# Exploring substitutions in a minibinder for caffeoyl-CoA O-methyltransferase

The target is caffeoyl-CoA O-methyltransferase.

Target sequence: MKDNSIPLYTSPQLGQKVTDYAEQHSTPLPKHISDYHADISANREDSYYMSSVFQSQYNTFLAKSIRATRVLEIGVYVGFSALVWADAVGPSGLVTGLEFEPEYAELSKKAFAANGVDNVEIIVGPASESLPKLNPTEPYDLVFIDADKTGYPGYLKQLLELSEPGNSNRILRPGALIVSDNVLRRGLVADDKALGDDELKGDQLKNVLAVRQFNDLALQSPRLETFLLPLWDGVNVSRLLD

Starting binder: MKTRDEIIKDYEAALQAAMDDYDARVAAGVSHGEAMRIFFEKTRKANRDFDRAWKELEEYNRRR

Backbone model:
């Protein structure tokens, strides 16, 4: 049996080669989406908020594997991941994005227009206020959480409550996926002592502790079946059982 | 001045207390929206308390 307590590869350099190989052997994103990623990466100081192209290839595969046609995104930023979801659900599908910052929402809408994408809607405001107002006529197949990390436990509680069996306006259908990004926080979720006090920032630690609570909540819920994927900065993939 | 471990313990306790309070209010029939509003208020307070405690710890370490 391979021992999972040590690195899978003999060096960080080999690990990087494996990551590059896997990316090169995954179905590529449509060119307009990868071009947008490159454009934001070249022109914005905060572009490191975006998911990687490689992770987005996985996201597309995941959405298509469950035949998702309606995706909810909590946290949109400049709309890169929304373009990915919009492609994955197809032109007859729908993406709903909840974005706190009006400026990010406007940048996203311009990106959608510039790329001929018309199946994404953006709702501006705090996600905690927008979620209970959605009242969709058809439930979402997948929700992607990529927002303020200290809000993750609350968003999960809201999603589960708003998706109770028998709710005619339930947000998530039975079998829907709850996909939550950045749930390992560069490994600090597993070991917050990996950085000393002189290197660890307070905002970083708060995010670690909140995400740790989120991962516990997701695992402990009898309504969820969960797998934590330790790729990128960690992806919590939970399936709503009812 | 709190240590790192004390700050972590206090913050985790505050987050758990906010979760427990939410569950108790919903079980008592408080509307979901009101219970969630209170939950986020408690979370914001926990964040402020953390920030204050952490800033004091950083200041102490800088003066050493």
């Amino acid at each position: 049996m391979k021992d999972n307590s040590i690195p899978l590869y003999t060096s960080p350099q080999l690990g990087q080669k494996v990551t590059d190989y896997a990316e090169q052997h995954s179905t590529p994103l449509p060119k307009h989406i990868s071009d947008y990623h490159a454009d934001i990466s070249a022109n914005r100081e905060d572009s490191y908020y975006m998911s990687s192209v490689f992770q987005s290839q996985y996201n597309t595969f995941l959405a298509k594997s469950i035949r998702a046609t309606r995706v909810l995104e909590i946290g949109v930023y400049v709309g890169f991941s929304a373009l990915v979801w919009a492609d994955a659900v197809g032109p007859s599908g729908l993406v709903t994005g909840l974005e706190f910052e009006p400026e990010y929402a406007e940048l996203s809408k311009k990106a959608f227009a510039a790329n001929g994408v018309d199946n994404v809607e953006i709702i501006v405001g705090p996600a905690s206020e927008s979620l209970p107002k959605l009242n969709p006529t058809e439930p979402y197949d997948l929700v992607f959480i990529d927002a303020d990390k200290t809000g993750y436990p609350g968003y999960l509680k809201q999603l589960l409550e708003l998706s109770e069996p028998g709710n005619s306006n339930r947000i998530l259908r039975p079998g829907a996926l709850i996909v939550s990004d950045n749930v390992l926080r560069r490994g600090l979720v597993a070991d917050d002592k990996a950085l000393g006090d002189d290197e660890l920032k307070g905002d970083q630690l708060k995010n670690v502790l909140a995400v740790r609570q989120f991962n516990d909540l997701a695992l402990q819920s009898p309504r969820l079946e969960t797998f934590l994927l330790p790729l990128w900065d960690g992806v919590n993939v939970s399936r709503l059982l009812d | 001045m709190k240590t790192r471990d004390e700050i972590i313990k206090d913050y985790e306790a505050a987050l758990q207390a906010a979760m427990d309070d939410y569950d108790a209010r919903v079980a008592a029939g408080v509307s979901h929206g009101e219970a969630m509003r209170i939950f986020f208020e408690k979370t914001r307070k926990a964040n402020r308390d953390f920030d204050r405690a952490w800033k004091e710890l950083e200041e102490y370490n800088r003066r050493r």

All structures and outcomes here come from a model that predicts and scores the interface, and none has been checked by experiment.

## 1. M19Y and F50Y

Substituting M19Y in binder helix 1 and F50Y in helix 2 gives a far poorer predicted binder. Y19 keeps methionine's contacts with target P153 and Q213 but loses K157. Y50 adds hydrogen bonds to the target backbone at G202 and K206 while leaving L205. The new bonds may not repay the cost of accommodating two larger, more polar side chains. The starting design remains the incumbent.

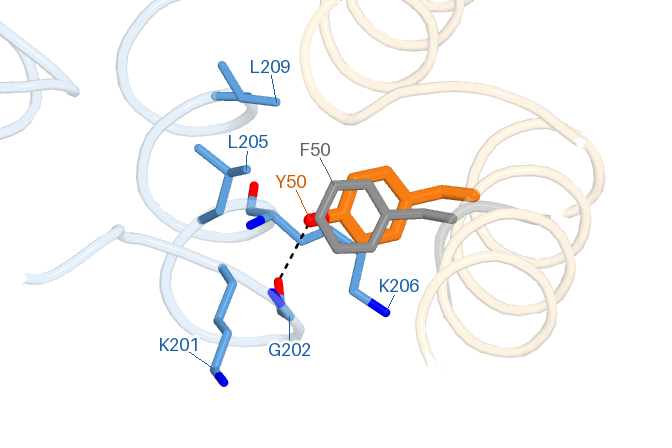
F50Y near target G202, L205 and K206, with the old side chain gray, the new one orange and target residues blue. Each close-up shows one of several predicted models, with close polar atoms joined by dashes; the description keeps to bonds found in a majority of the models.

## 2. Y22F and F40Q

With Y22F and F40Q, computed binding goes up, and this variant becomes the incumbent. Without the hydroxyl, the helix 1 ring still rests on target K157 and also meets E161, plausibly favoring the hydrocarbon stems of these charged residues. In helix 2, F40 lies against target S128 and G154, whereas Q40 only grazes S128. Either substitution could supply the gain.

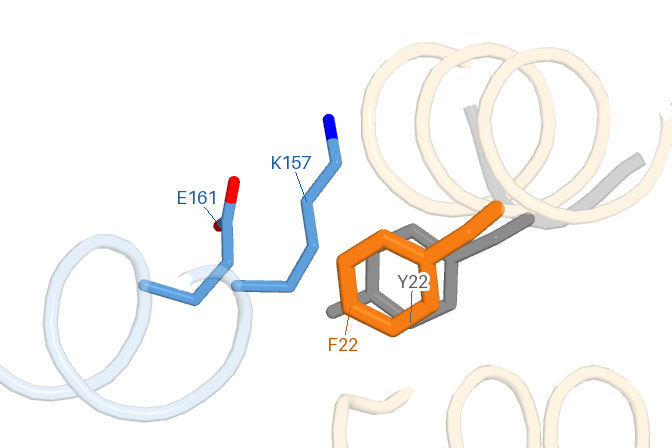
Y22F beside target K157 and E161.

## 3. D5I and L15E

The helix 1 pair D5I and L15E is predicted to be strongly deleterious. Isoleucine gives up the salt bridge to target K193 and finds no lasting partner. E15 stays against target Q213 but loses the backbone hydrogen bond that L15 makes there. Removing a paired charge while introducing an unpaired one is a likely cost.

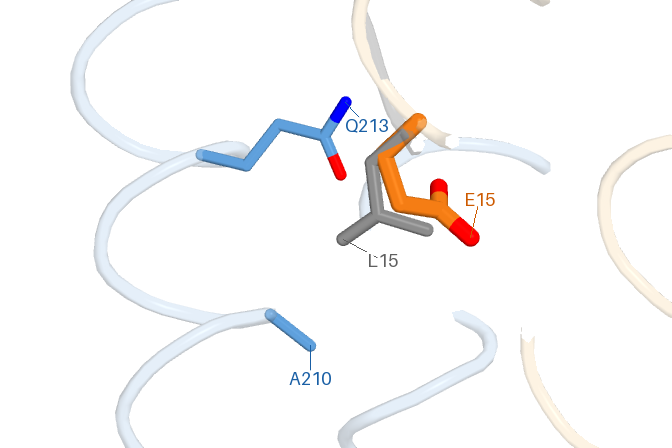
L15E beside target A210 and Q213.

## 4. I8Y and F22H

A variant carrying I8Y and F22H, both in helix 1, is predicted to bind much more weakly. I8 lies across target L205 and L209; tyrosine keeps L209 and hydrogen-bonds to R212, but leaves L205. H22 retains target K157 and replaces packing against E161 with a hydrogen bond. Both substitutions exchange close packing for polar bonding, apparently a poor trade here.

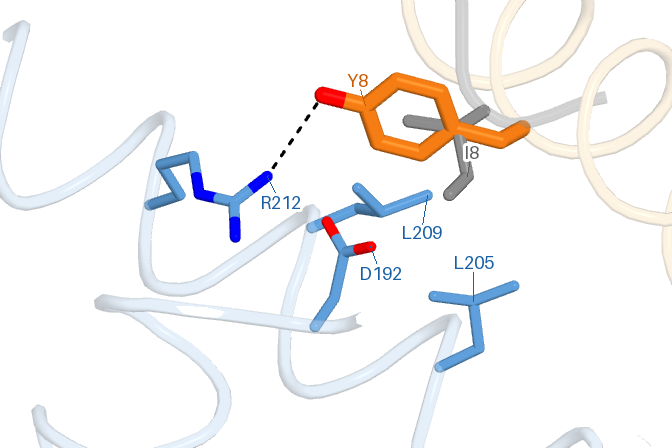
I8Y among target D192, L205, L209 and R212.

## 5. N47L and F50M

Combining N47L and F50M in helix 2 sends computed binding sharply down. In the incumbent, N47 only brushes target K206, while F50 covers G202, L205 and K206. Flexible methionine may replace that ring poorly, but the variant cannot be placed reliably on the target, so its contacts offer no explanation.

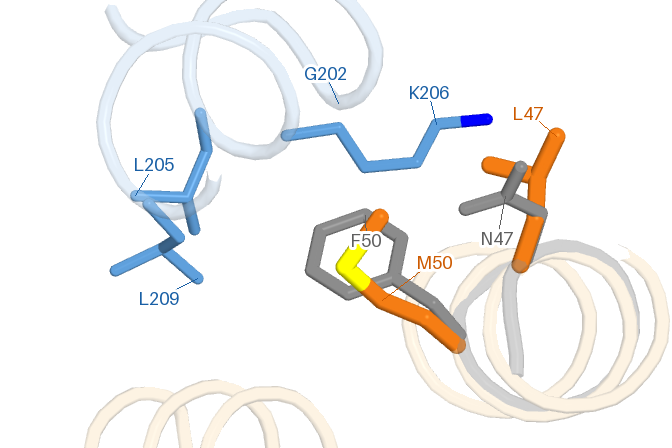
F50M and N47L overlaid on the incumbent's pose, near target G202, L205, K206 and L209.

## 6. F50T and N61R

Together, F50T and N61R are predicted to be neutral, and the incumbent stays. The small threonine only skims target L205, K206 and L209, giving up the ring's packing. Farther along helix 2, R61 turns a marginal contact with target D197 into a salt bridge. That bridge may offset the lost packing, or the ring may be dispensable; the pair cannot distinguish these readings.

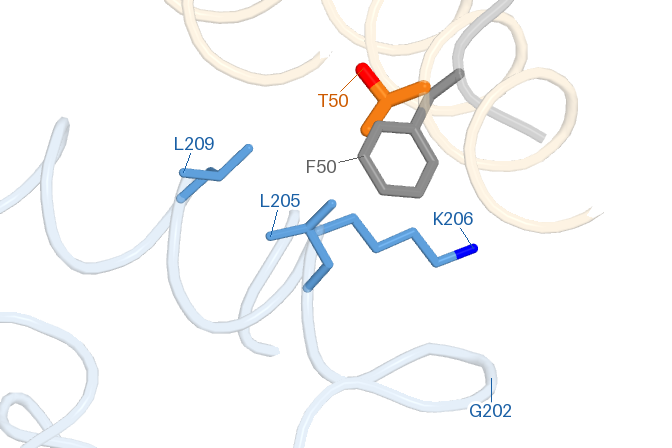
F50T facing target G202, L205, K206 and L209.

## 7. Y11W and E12Q

The helix 1 substitutions Y11W and E12Q yield a design far inferior by the score. In the incumbent, Y11 rests on target K206 and L209, and E12 touches L209 while pairing with R212. The variant has no dependable predicted pose, so crowding by the larger tryptophan is only a conjecture.

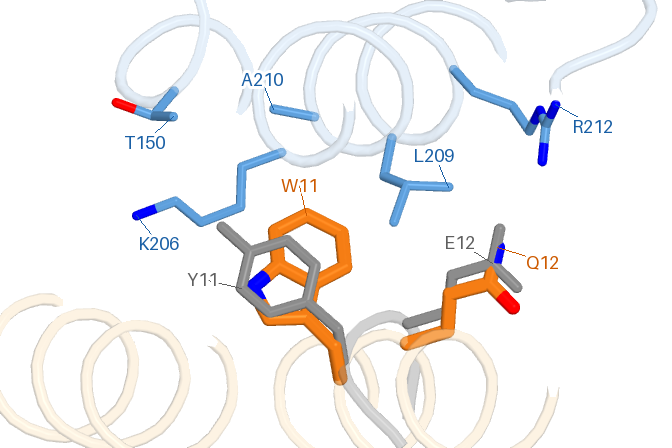
Y11W and E12Q near target K206, L209 and R212.

## 8. E12R and L57N

With E12R in helix 1 and L57N in helix 2, computed binding drops steeply. L57 has only a glancing contact with target D197, whereas E12 forms a salt bridge with target R212. Placing arginine opposite arginine could cause repulsion, although the modelled complex is too uncertain to show it.

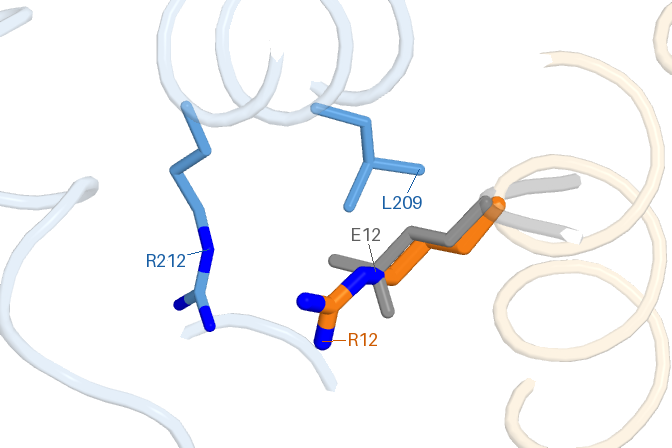
E12R beside target L209 and R212.

## 9. M36W and F50Y

Pairing M36W with F50Y in helix 2 is predicted to be highly deleterious. W36 keeps methionine's contact with target Q158 and adds G154, but nearby binder H32 loses its packing against target Q158 and L162. Y50 again trades target L205 for backbone hydrogen bonds. The repeat casts suspicion on F50Y without isolating it.

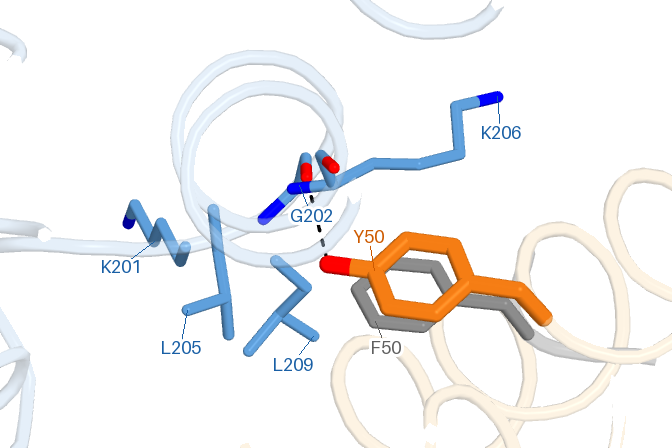
F50Y alongside target G202, L205 and K206.

## 10. D5V and Y11P

D5V and Y11P produce a much poorer predicted binder. Valine removes the charge that pairs with target K193, and proline removes the ring lying on target K206 and L209. Proline also lacks the backbone NH that a helix needs and may distort helix 1. No trustworthy pose emerges to test this idea.

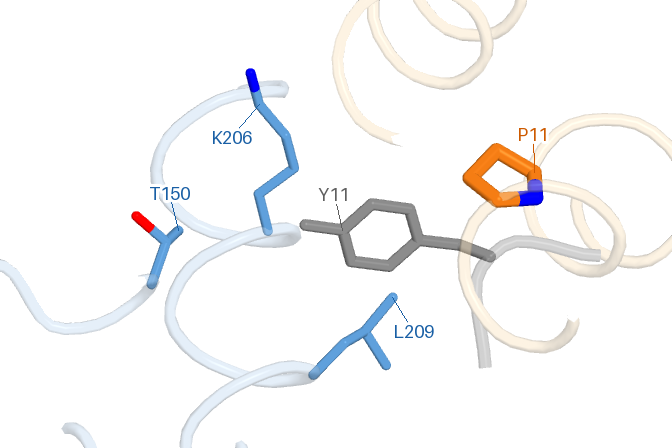
Y11P superimposed on the incumbent's pose, near target T150, K206 and L209.

## 11. F22Y and W54M

The variant with F22Y and W54M is predicted to bind far more weakly. The restored tyrosine keeps target K157 and hydrogen-bonds to E161 instead of packing against it. In helix 2, W54 spans target L200, G202 and L205, while methionine scarcely reaches L205. Binder R4 also loses its links to target L195 and D197, suggesting that the broad indole helps seat this end of the binder.

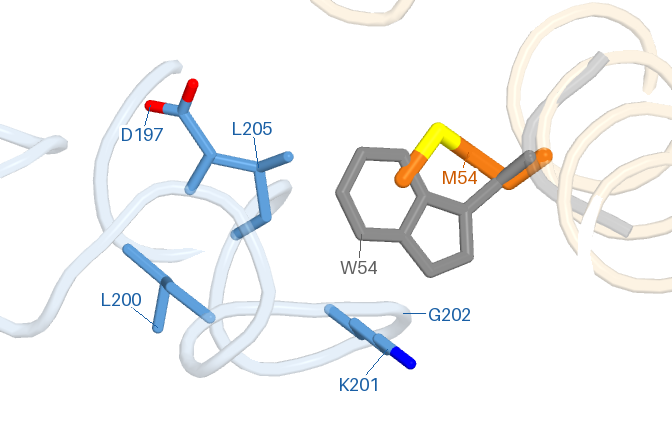
W54M near target D197, L200, G202 and L205.

## 12. L15N and M19I

L15N and M19I, a turn apart in helix 1, are predicted to be beneficial together and enter the incumbent. N15 keeps the backbone hydrogen bond with target Q213 but sheds leucine's packing. I19 retains target K157 and L217 while releasing P153 and Q213. Meanwhile, binder H32 gains contact with target P132 and a hydrogen bond to Q158, so the binder may settle more favorably despite the local losses.

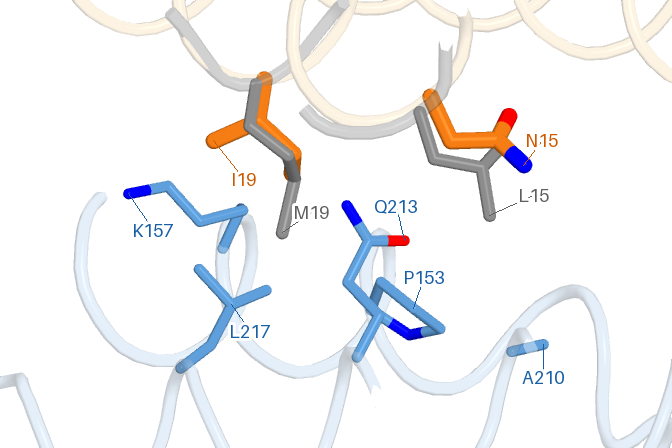
M19I and L15N near target P153, K157, Q213 and L217.

## 13. R37K and F39Y

Adding R37K and F39Y to helix 2 gives a variant superior by the score, and both are carried forward. Neither arginine nor lysine at position 37 engages the target consistently, and either ring at 39 lies against target G154, where the absence of a side chain leaves room. These contacts do not explain the gain.

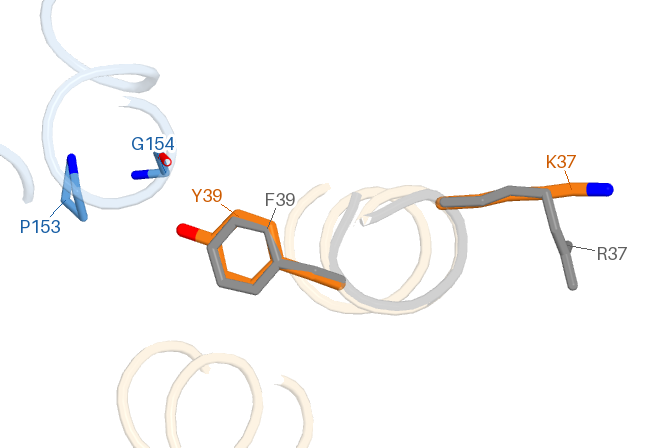
F39Y and R37K, with target P153 and G154.

## 14. I19N and H32R

I19N with H32R lowers computed binding. N19 hydrogen-bonds to target K157 but abandons isoleucine's packing there and on L217. Early in helix 2, H32 nestles among target P132, Q158, E161 and L162, hydrogen-bonding to Q158 and E161. Arginine keeps only E161 of these and reaches E164 for a salt bridge, which may be worth less than the compact ring's fit.

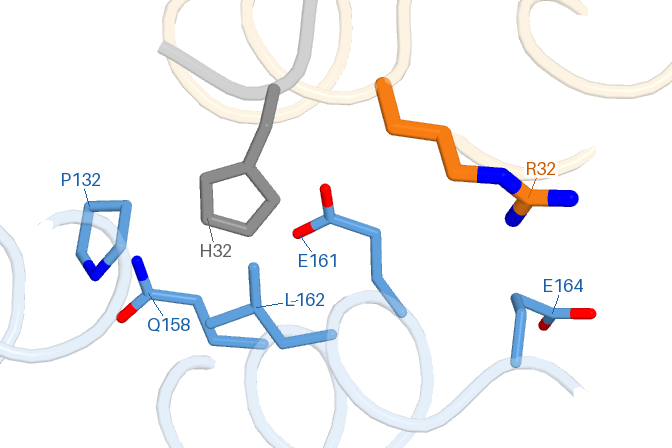
H32R among target P132, Q158, E161, L162 and E164.

## 15. R4L and I8V

Introducing R4L and I8V near the start of helix 1 makes a poorer predicted binder. R4 forms salt bridges with target D192 and D197 and hydrogen bonds to the backbone of D192 and L195; leucine offers only contact with L200. Since V8 preserves the contacts with target L205 and L209, losing arginine is the likelier cause.

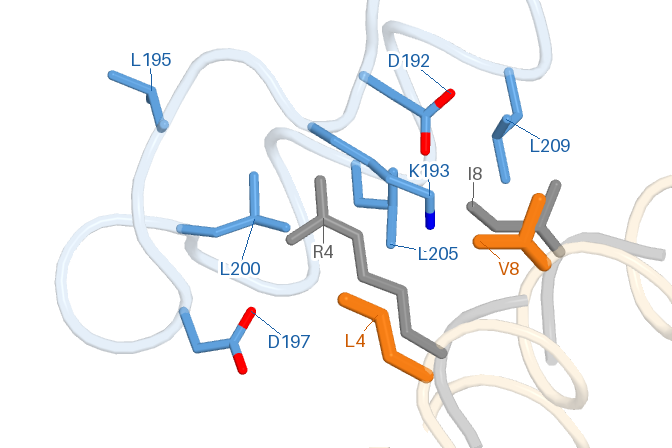
R4L and I8V near target D192, D197, L200, L205 and L209.

## 16. E12L and Q40E

E12L and Q40E leave computed binding essentially unchanged, and neither is kept. L12 still touches target L209 but cannot pair with R212, while E40 preserves the hydrogen bond that Q40 now makes to target S128. The R212 salt bridge therefore seems dispensable, at least in this combination.

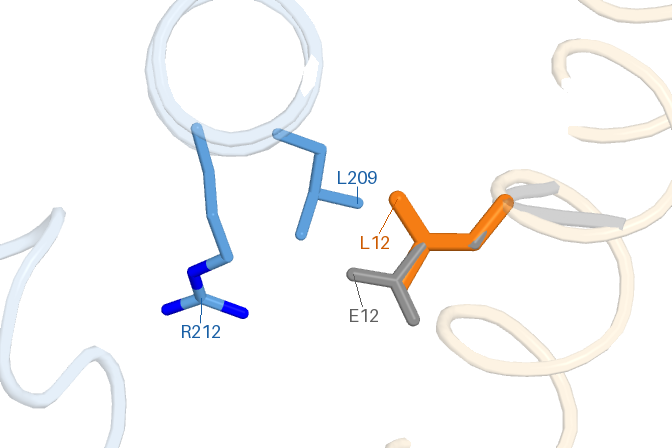
E12L beside target L209 and R212.

## The final design and what the predictions favor

Variant 13 is the best overall and is predicted to bind far more tightly than the starting design, with a confidently modelled interface. It carries L15N, M19I, Y22F, R37K, F39Y and F40Q.

Final binder: MKTRDEIIKDYEAANQAAIDDFDARVAAGVSHGEAMKIYQEKTRKANRDFDRAWKELEEYNRRR

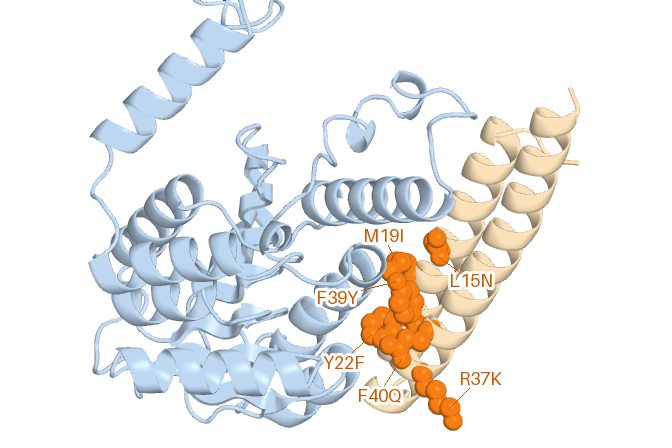
The final complex, with the target pale blue, the binder pale orange and side chains that differ from the start as orange spheres.

Because the substitutions come in pairs, preferences at single positions are inferences. At one end of the interface, the predictions favor nonpolar cover for target L200, L205 and L209, supplied by an aliphatic side chain at binder position 8 and the rings of Y11, F50 and W54. Complementary charges border this patch: binder R4 meets target D192 and D197, and binder D5 meets target K193. Binder D23 and D51 pair with target K157 and K206, respectively, but remain untested.

At the other end, along target G154 to L162, the favored binder has isoleucine at 19, phenylalanine at 22, histidine at 32, methionine at 36 and tyrosine at 39. Polar amides suit binder positions 15 and 40. Leucine at 12 is tolerated alongside E40, as is threonine at 50 alongside R61.

The predictions argue against binder variants with tyrosine at 8, 19 or 50, tryptophan at 11 or 36, proline within helix 1, arginine at 12 or glutamate at 15. They also caution against giving up packing just to gain a hydrogen bond at the same position.